# An antibody Fv against a Clostridium transglycosylase

Target, from a Clostridium transglycosylase: MKVYCDKCNKEFEINLLVEKVKGDVRRVYFKCPGCNTKYTSYYLNNKIEQRQLKMQKLMSNSAKLYVGSEKYLKNIEKLKNLTEENRVDMKRLKEMFGE

Starting Fv: VH: QVQLQESGPGLVAPSQSLSITCTVSGFIDDDAVDNWVRQPPGKGLEWLGMILILDYTLYNSALKSRLSISKDNSKSQVFLKMNSLHTDDTARYYCARIDLEGKDYWGQGTTVTVSS VL: DIVLTQSPASLSASVGETVTITCRASGNIDNYLAWYQQKQGKSPQLLVYYANNLADGVPSRFSGSGSGTQYSLKINSLQPDDFGSYYCQHVPGVKTFGGGTKLEIK

The two are predicted to dock like this:
């Protein structure tokens, strides 16, 4: 994914980096290679990562179903719920640890 | 009315990369499943891969090391990238969408020729 | 991956005849098989899903049958518009196509 730095206007591809913040909380970020400005993308903890693994398995199972079948539709609804849970949890971490 | 339209480079040299864009109009469901299929001249259909919810992808096993499928729902676009092209990759490339009712929609396809 | 073998590879028939095209799977696919029609110069169109269900708008002279590893598409009373190529496809997961059957006018 190519972006432009809002400070030096350099075009670059995003390369995500991870750093420990506190306890099990980690910050995912990237830097402009031109001016070294740091941009935070999102926050993670172990709970969020475990939910992401559950979502991955559910997506893999859903790929093996007829699109539009009742089981497929139930899996899509569950995926949407898990996505919202992660959005809320990541927002909470950003409020607690963001700059 | 749902419409799919492929846009690709036409002519590409061997060893380079192919990029094709599928633009979907008349349909804004992020939960749809998008497929890529190709057809070499005078030959049969070959499924390449698909992308579904949360950008989960599945690929044809023989081609997966060279394929990448992605999408941008804000632009209603689905992308196919294929690396390390050979002349055998000359084909008509189709995008196809399956909606949540199981209904199937195909683009007209775009021809890509891989030649020196 | 499942391998689908279609036969015949090509077939000549006259308007009004009945034809049958077969698709054999390398393993049990539990009726997860679709049939597509492709007219010359056109995109494929779904005819049959889940082995024996006609897609919306498909004439009743088309029918799908089979189970396990053996599947067939039957076309009764061929019309001029039916000539073209036919493909079977294993649908869930990796979506392998059969090699195709070209149906030509005699």
């Amino acid at each position: 994914m190519k972006v432009y730095c809002d400070k030096c206007n350099k075009e670059f591809e995003i390369n995500l980096l991870v750093e420990k913040v506190k306890g099990d909380v980690r910050r995912v970020y990237f830097k402009c290679p031109g001016c070294n400005t740091k941009y935070t993308s999102y926050y993670l903890n172990n709970k969020i990562e475990q939910r992401q693994l559950k979502m991955q398995k559910l997506m893999s199972n859903s790929a093996k179903l007829y699109v539009g079948s009742e089981k497929y539709l139930k899996n899509i609804e569950k995926l949407k719920n898990l996505t919202e849970e992660n959005r809320v949890d990541m927002k909470r971490l950003k409020e607690m640890f963001g700059e | 009315q749902v419409q799919l339209q492929e846009s690709g480079p036409g002519l590409v040299a061997p060893s380079q990369s192919l990029s094709i864009t599928c633009t979907v109009s008349g349909f804004i469901d992020d939960d749809a499943v998008d497929n890529w299929v190709r057809q070499p001249p005078g030959k049969g259909l070959e499924w390449l891969g698909m992308i579904l919810i949360l950008d989960y992808t599945l690929y044809n096993s023989a081609l997966k090391s060279r394929l990448s499928i992605s999408k941008d729902n804000s632009k209603s676009q689905v992308f196919l990238k294929m690396n390390s092209l050979h002349t055998d990759d000359t084909a008509r490339y189709y995008c196809a969408r399956i909606d949540l009712e199981g209904k199937d929609y195909w683009g007209q396809g775009t021809t890509v020729t891989v030649s020196s | 991956d499942i391998v689908l073998t279609q036969s015949p590879a090509s077939l000549s028939a006259s308007v009004g005849e009945t034809v049958t095209i077969t698709c054999r799977a390398s393993g049990n696919i539990d009726n997860y098989l679709a049939w597509y029609q492709q007219k010359q110069g056109k995109s494929p169109q779904l005819l049959v899903y889940y082995a024996n269900n006609l897609a919306d708008g498909v004439p009743s002279r088309f029918s799908g049958s089979g189970s396990g590893t053996q599947y067939s598409l039957k076309i009764n009373s061929l019309q001029p518009d039916d000539f073209g190529s036919y493909y079977c496809q294993h649908v869930p997961g990796v979506k392998t196509f059969g090699g195709g059957t070209k149906l030509e006018i005699k």

The site comprised two helical stretches, Met55 to Lys64 and Tyr72 to Thr83, and the intervening loop bearing Tyr66 and Val67. Target residues are unprefixed; H: and L: mark the antibody's heavy and light chains, each numbered sequentially. All structures and binding effects here were computed, not measured. Each variant was built on and compared with the parent sequence, the best design up to that point.

## CDR-H2 and the helices

Threonine in place of H:Ile53, in CDR-H2, greatly reduced predicted binding. Isoleucine had packed against Ile76 and Lys80, whereas the variant could not be docked reliably. Threonine keeps the branched shape but is smaller and polar, so it probably covered this hydrophobic patch poorly.

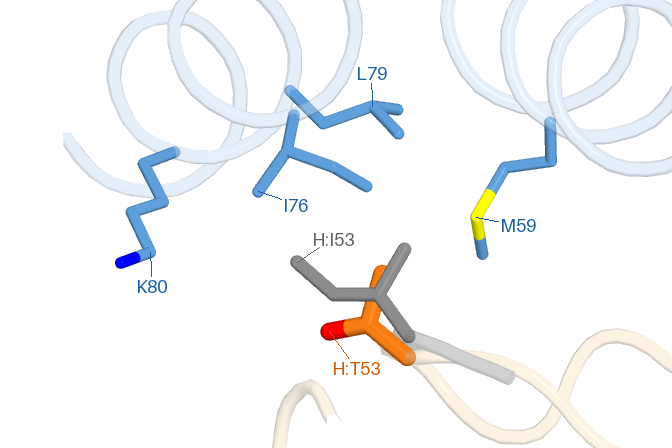
Threonine in place of H:Ile53 near Ile76, Leu79 and Lys80, with the old side chain gray, the new one orange and target residues blue. In every panel, a dashed line is a polar contact in that particular model; some don't hold up in repeat predictions, and the text doesn't count them.

Leucine in place of H:Tyr56, with phenylalanine in place of L:Pro92 in CDR-L3, also sharply reduced predicted binding. The tyrosine had lain across Met59, Ser60 and Ala63, and the proline against Lys64. No dependable model emerged, and either the lost ring or the added bulk could have been responsible.

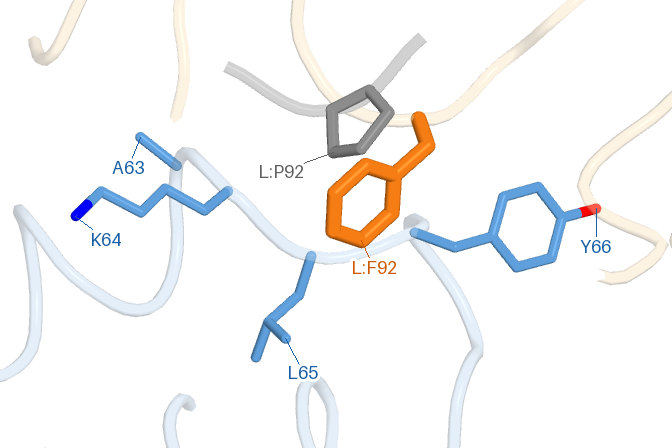
Phenylalanine in place of L:Pro92, near Ala63, Lys64 and Tyr66.

With glycine in place of H:Leu54, predicted binding was greatly reduced. Leucine had bridged Met59 and Leu79, one from each helix. The variant's placement was uncertain, but deleting the side chain presumably removed that bridge and loosened the loop.

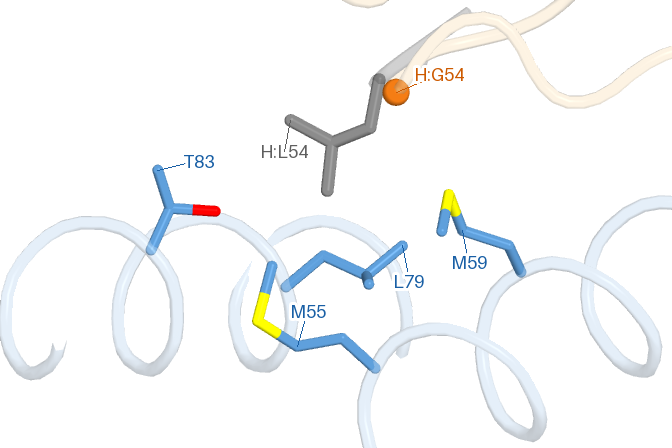
Glycine in place of H:Leu54, near Met59 and Leu79.

Glutamine in place of H:Ile53 reduced predicted binding, again without a trustworthy binding geometry. Like threonine, it suggested that a polar group was a poor substitute for hydrocarbon against Ile76 and Lys80.

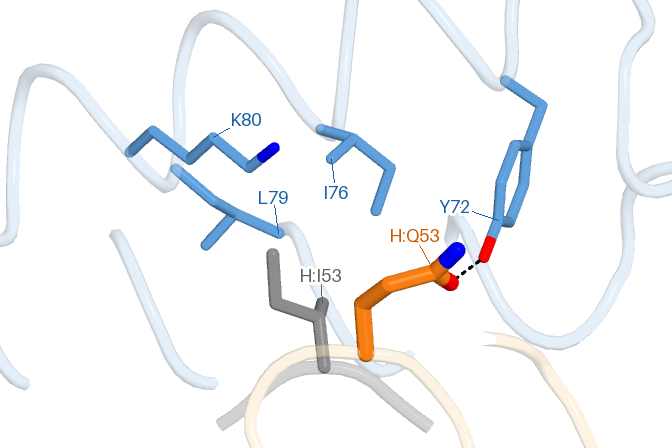
Glutamine in place of H:Ile53, near Ile76, Leu79 and Lys80.

Methionine in place of H:Leu52 improved predicted binding. Leucine had packed only on Ala63; methionine kept that contact and added Tyr72. Its longer, flexible side chain apparently spanned the two helices, and sulfur pairs well with aromatic rings. This variant became the parent sequence.

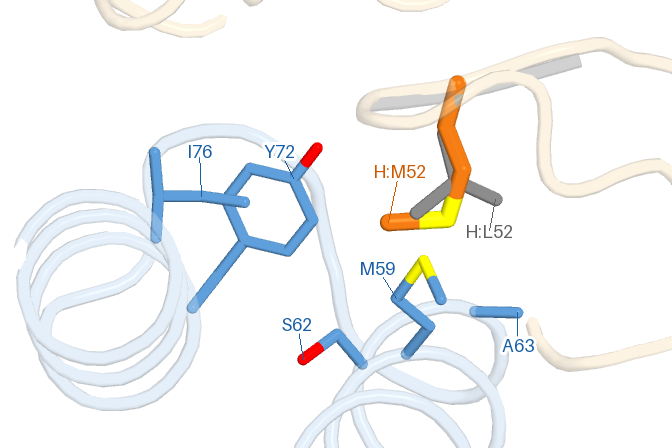
Methionine in place of H:Leu52, near Ala63 and Tyr72.

## Contacts across both chains

Predicted binding was reduced by asparagine in place of H:Asp31 (CDR-H1), leucine in place of H:Ile53 and aspartate in place of L:Leu33 (CDR-L1). Neutral asparagine lost the Lys80 salt bridge and only grazed Ile76, while L:Asp33 gave up a faint contact with Tyr66. H:Leu53 packed on Ile76 and Leu79, as isoleucine had in this parent sequence. The lost contacts offered a plausible explanation, though no mutation was isolated.

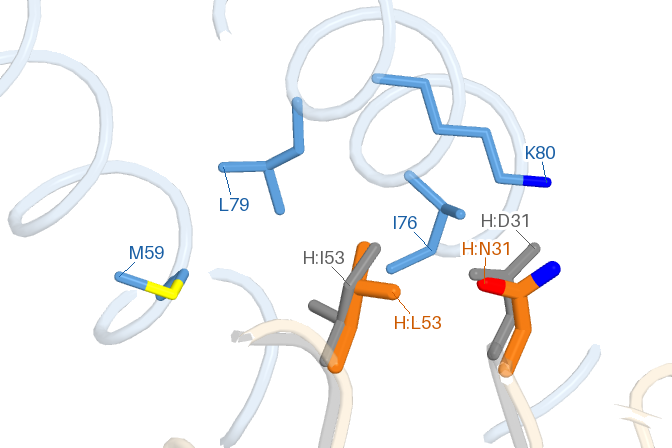
Leucine in place of H:Ile53 and asparagine in place of H:Asp31, near Ile76, Leu79 and Lys80.

Leucine in place of H:Met52, paired with arginine in place of L:Pro92, reduced predicted binding. The reversion forfeited Tyr72, and H:Ile53 lost Leu79. Arginine still packed on Lys64, although two neighboring positive charges may have added to the cost.

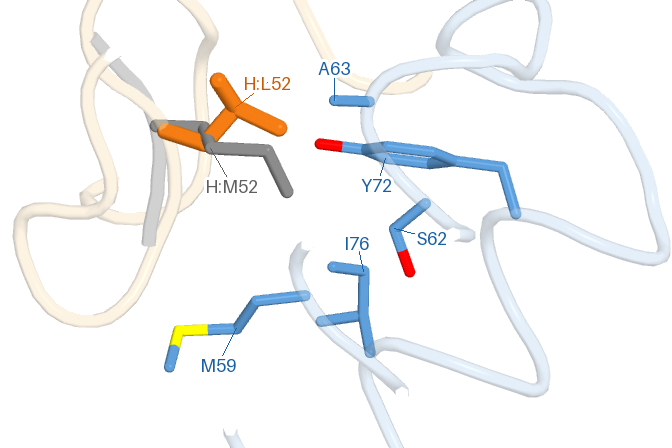
Leucine in place of H:Met52, near Ala63 and Tyr72.

The same two mutations plus histidine in place of L:Lys95, in CDR-L3, likewise reduced predicted binding. The Tyr72 and Leu79 contacts disappeared again. Lysine had merely brushed Ala63, and histidine made no lasting contact to compensate.

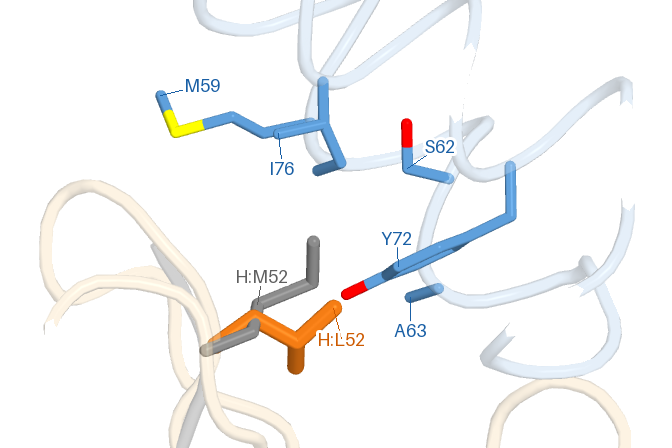
Leucine in place of H:Met52, shown with Met59, Ala63 and Tyr72.

A large reduction in predicted binding followed isoleucine in place of both H:Asp31 and H:Tyr56, with serine in place of H:Glu101 in CDR-H3. The model was too uncertain to assign contacts. The glutamate had not engaged the target, so losing the Lys80 salt bridge or the ring over Met59, Ser60 and Ala63 seemed likelier causes.

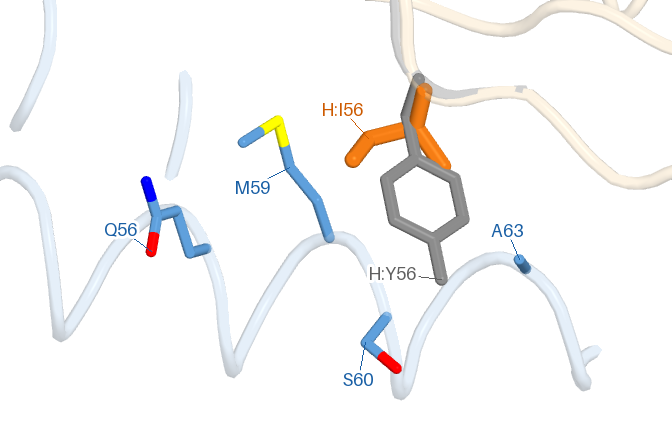
Isoleucine in place of H:Tyr56, near Met59, Ser60 and Ala63.

## Around the target loop

Arginine in place of H:Glu101, glutamate in place of H:Asp104 (both CDR-H3) and glycine in place of L:Pro92 improved predicted binding. Arginine came lightly against Gly68, position 104 stayed off the target, and glycine kept only a trace of the Lys64 contact. Elsewhere, the L:Asn31 backbone gained a hydrogen bond to Tyr66, while H:Asp31 stopped packing on Ile76. Glycine's flexibility may have let the light chain settle differently, but credit could not be assigned. All three mutations entered the parent sequence.

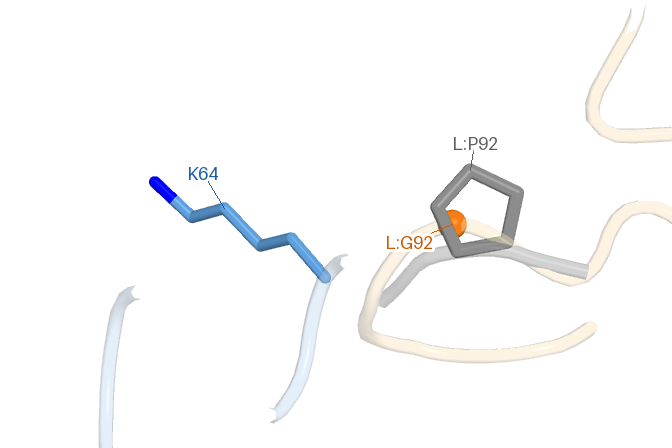
Glycine in place of L:Pro92, beside Lys64.

Alanine in place of L:Asn31, in CDR-L1, left predicted binding essentially unchanged. The hydrogen bond to Tyr66 survived, as expected for one made by the backbone. The parent sequence was retained.

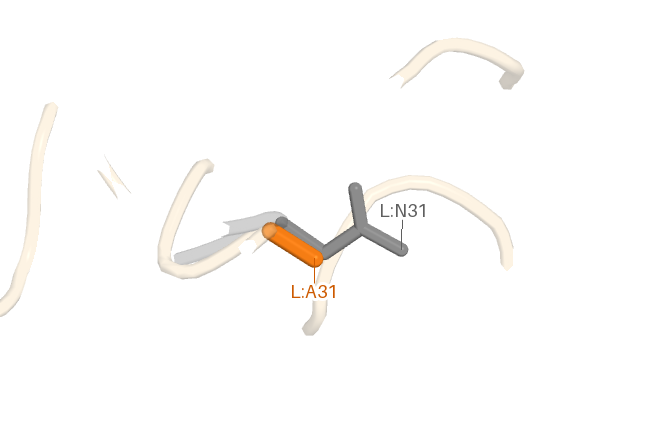
Alanine in place of L:Asn31, with no target residue near enough to draw.

Predicted binding was also about unchanged with glycine in place of H:Asp31, tryptophan in place of H:Tyr56 and phenylalanine in place of L:Tyr50 (CDR-L2). Glycine traded the Lys80 salt bridge for a backbone hydrogen bond to Tyr72. Tryptophan covered Met59 and Ser60, exchanging Ala63 for Gln56, and phenylalanine preserved both packing and a backbone hydrogen bond with Tyr66. H:Leu100 gained Tyr72, while L:Asn31 lost its bond. These exchanges may have balanced, and none was carried forward.

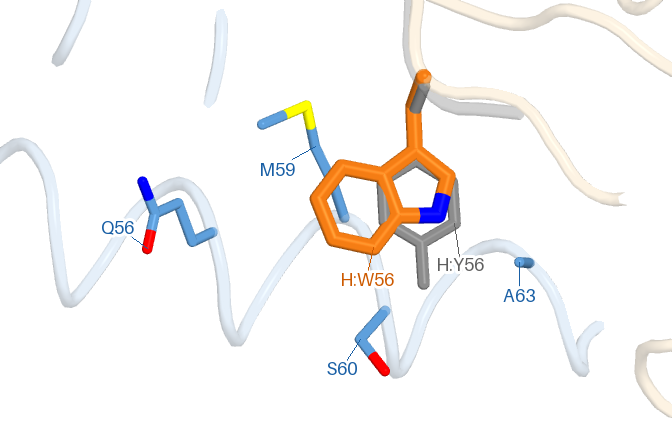
Tryptophan in place of H:Tyr56, near Gln56, Met59 and Ser60.

Leucine in place of H:Met52, glutamate in place of H:Arg101 and isoleucine in place of L:Val91 (CDR-L3) greatly reduced predicted binding. Leucine packed on Met59 as well as Ala63, glutamate lost the light touch on Gly68, and isoleucine kept valine's Tyr66 contact. H:Met50 lost Ala63, H:Leu54 lost Met59 and L:Asn31 lost its bond, although H:Ile53 gained Met59 and L:Tyr49 gained Tyr66. This suggested a shifted fit, but did not fully explain so large a drop.

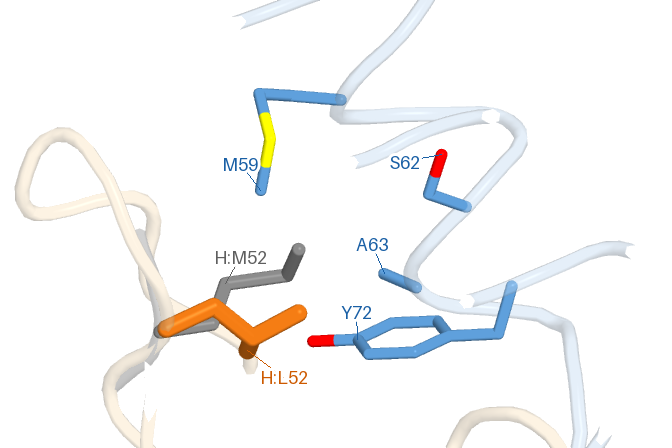
Leucine in place of H:Met52, near Met59, Ala63 and Tyr72.

Glutamate in place of H:Gly102 (CDR-H3), leucine in place of L:Tyr50 and serine in place of L:Gly92 left predicted binding roughly unchanged. Glutamate packed on Gly68, which glycine had only skimmed, and serine packed on Lys64 and hydrogen-bonded to its backbone. H:Met52 and H:Leu100 engaged Tyr72. Leucine still packed on Tyr66, joined by L:Tyr49, but backbone bonds from light-chain positions 31, 33 and 50 vanished, as did L:Val91 packing. Gains apparently offset losses, and the parent sequence stayed.

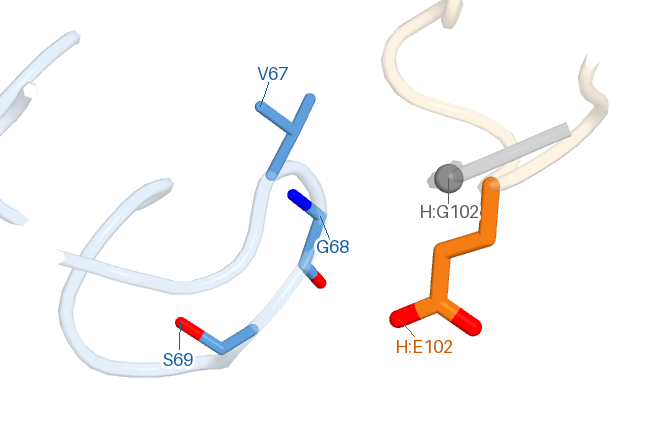
Glutamate in place of H:Gly102, near Val67 and Gly68.

Proline in place of H:Asp30 (CDR-H1), with isoleucine in place of L:Lys95, improved predicted binding. Neither position held a steady target contact before or after. However, H:Ile53 gained Lys80, H:Leu100 gained Tyr72 and the framework residue L:Tyr49 gained Tyr66, while L:Asn31 lost its bond. The effect was presumably indirect, perhaps through loop stiffening by proline or removal of charge. Both mutations were kept.

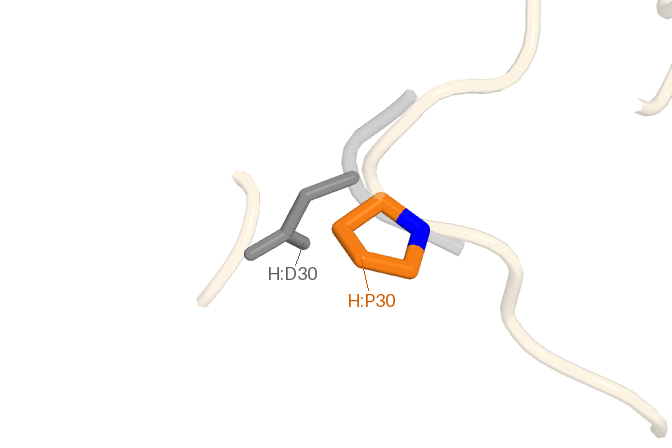
Proline in place of H:Asp30, with no target residue within drawing range.

## What the site asked of a binder

Best design overall: VH: QVQLQESGPGLVAPSQSLSITCTVSGFIDPDAVDNWVRQPPGKGLEWLGMIMILDYTLYNSALKSRLSISKDNSKSQVFLKMNSLHTDDTARYYCARIDLRGKEYWGQGTTVTVSS VL: DIVLTQSPASLSASVGETVTITCRASGNIDNYLAWYQQKQGKSPQLLVYYANNLADGVPSRFSGSGSGTQYSLKINSLQPDDFGSYYCQHVGGVITFGGGTKLEIK

It carried the mutations H:Pro30, H:Met52, H:Arg101, H:Glu104, L:Gly92 and L:Ile95. Predicted binding was greatly improved over the start, with moderate confidence in the modelled interface.

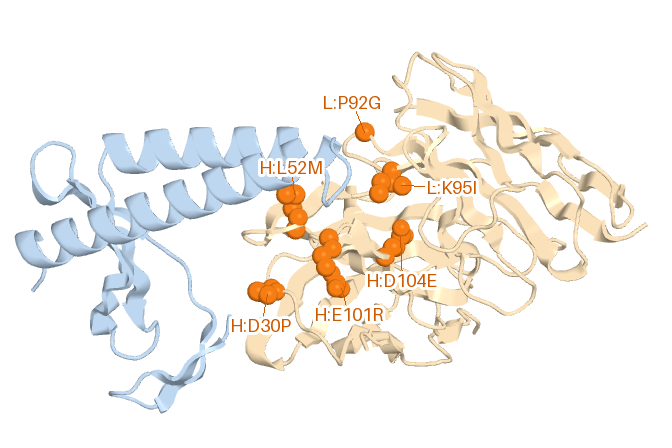
The final complex, with the target pale blue, the binder pale orange and side chains differing from the start as orange spheres.

On the helices, the predictions favored a hydrophobic CDR-H2: flexible H:Met52 reaching Ala63 and Tyr72, H:Ile53 on Ile76 and Lys80, H:Leu54 on Met59, and an aromatic ring at heavy position 56 over Met59 and Ser60. H:Leu100 covered Tyr72 and Leu73. H:Asp31 paired with Lys80, although one variant tolerated its loss.

On the loop, the favored design placed aliphatic H:Val33 and H:Ile98 on Val67, and surrounded Tyr66 with L:Tyr32, L:Tyr49, L:Tyr50, L:Val91 and backbone hydrogen bonds. Small residues appeared to suit light position 92, next to the backbone bond between L:Gly93 and Ala63.

The predictions argued most clearly against polar residues at heavy position 53 and glycine at 54. On evidence from combined mutations only, they also disfavored aliphatic replacements for H:Tyr56 and bulky side chains at light position 92.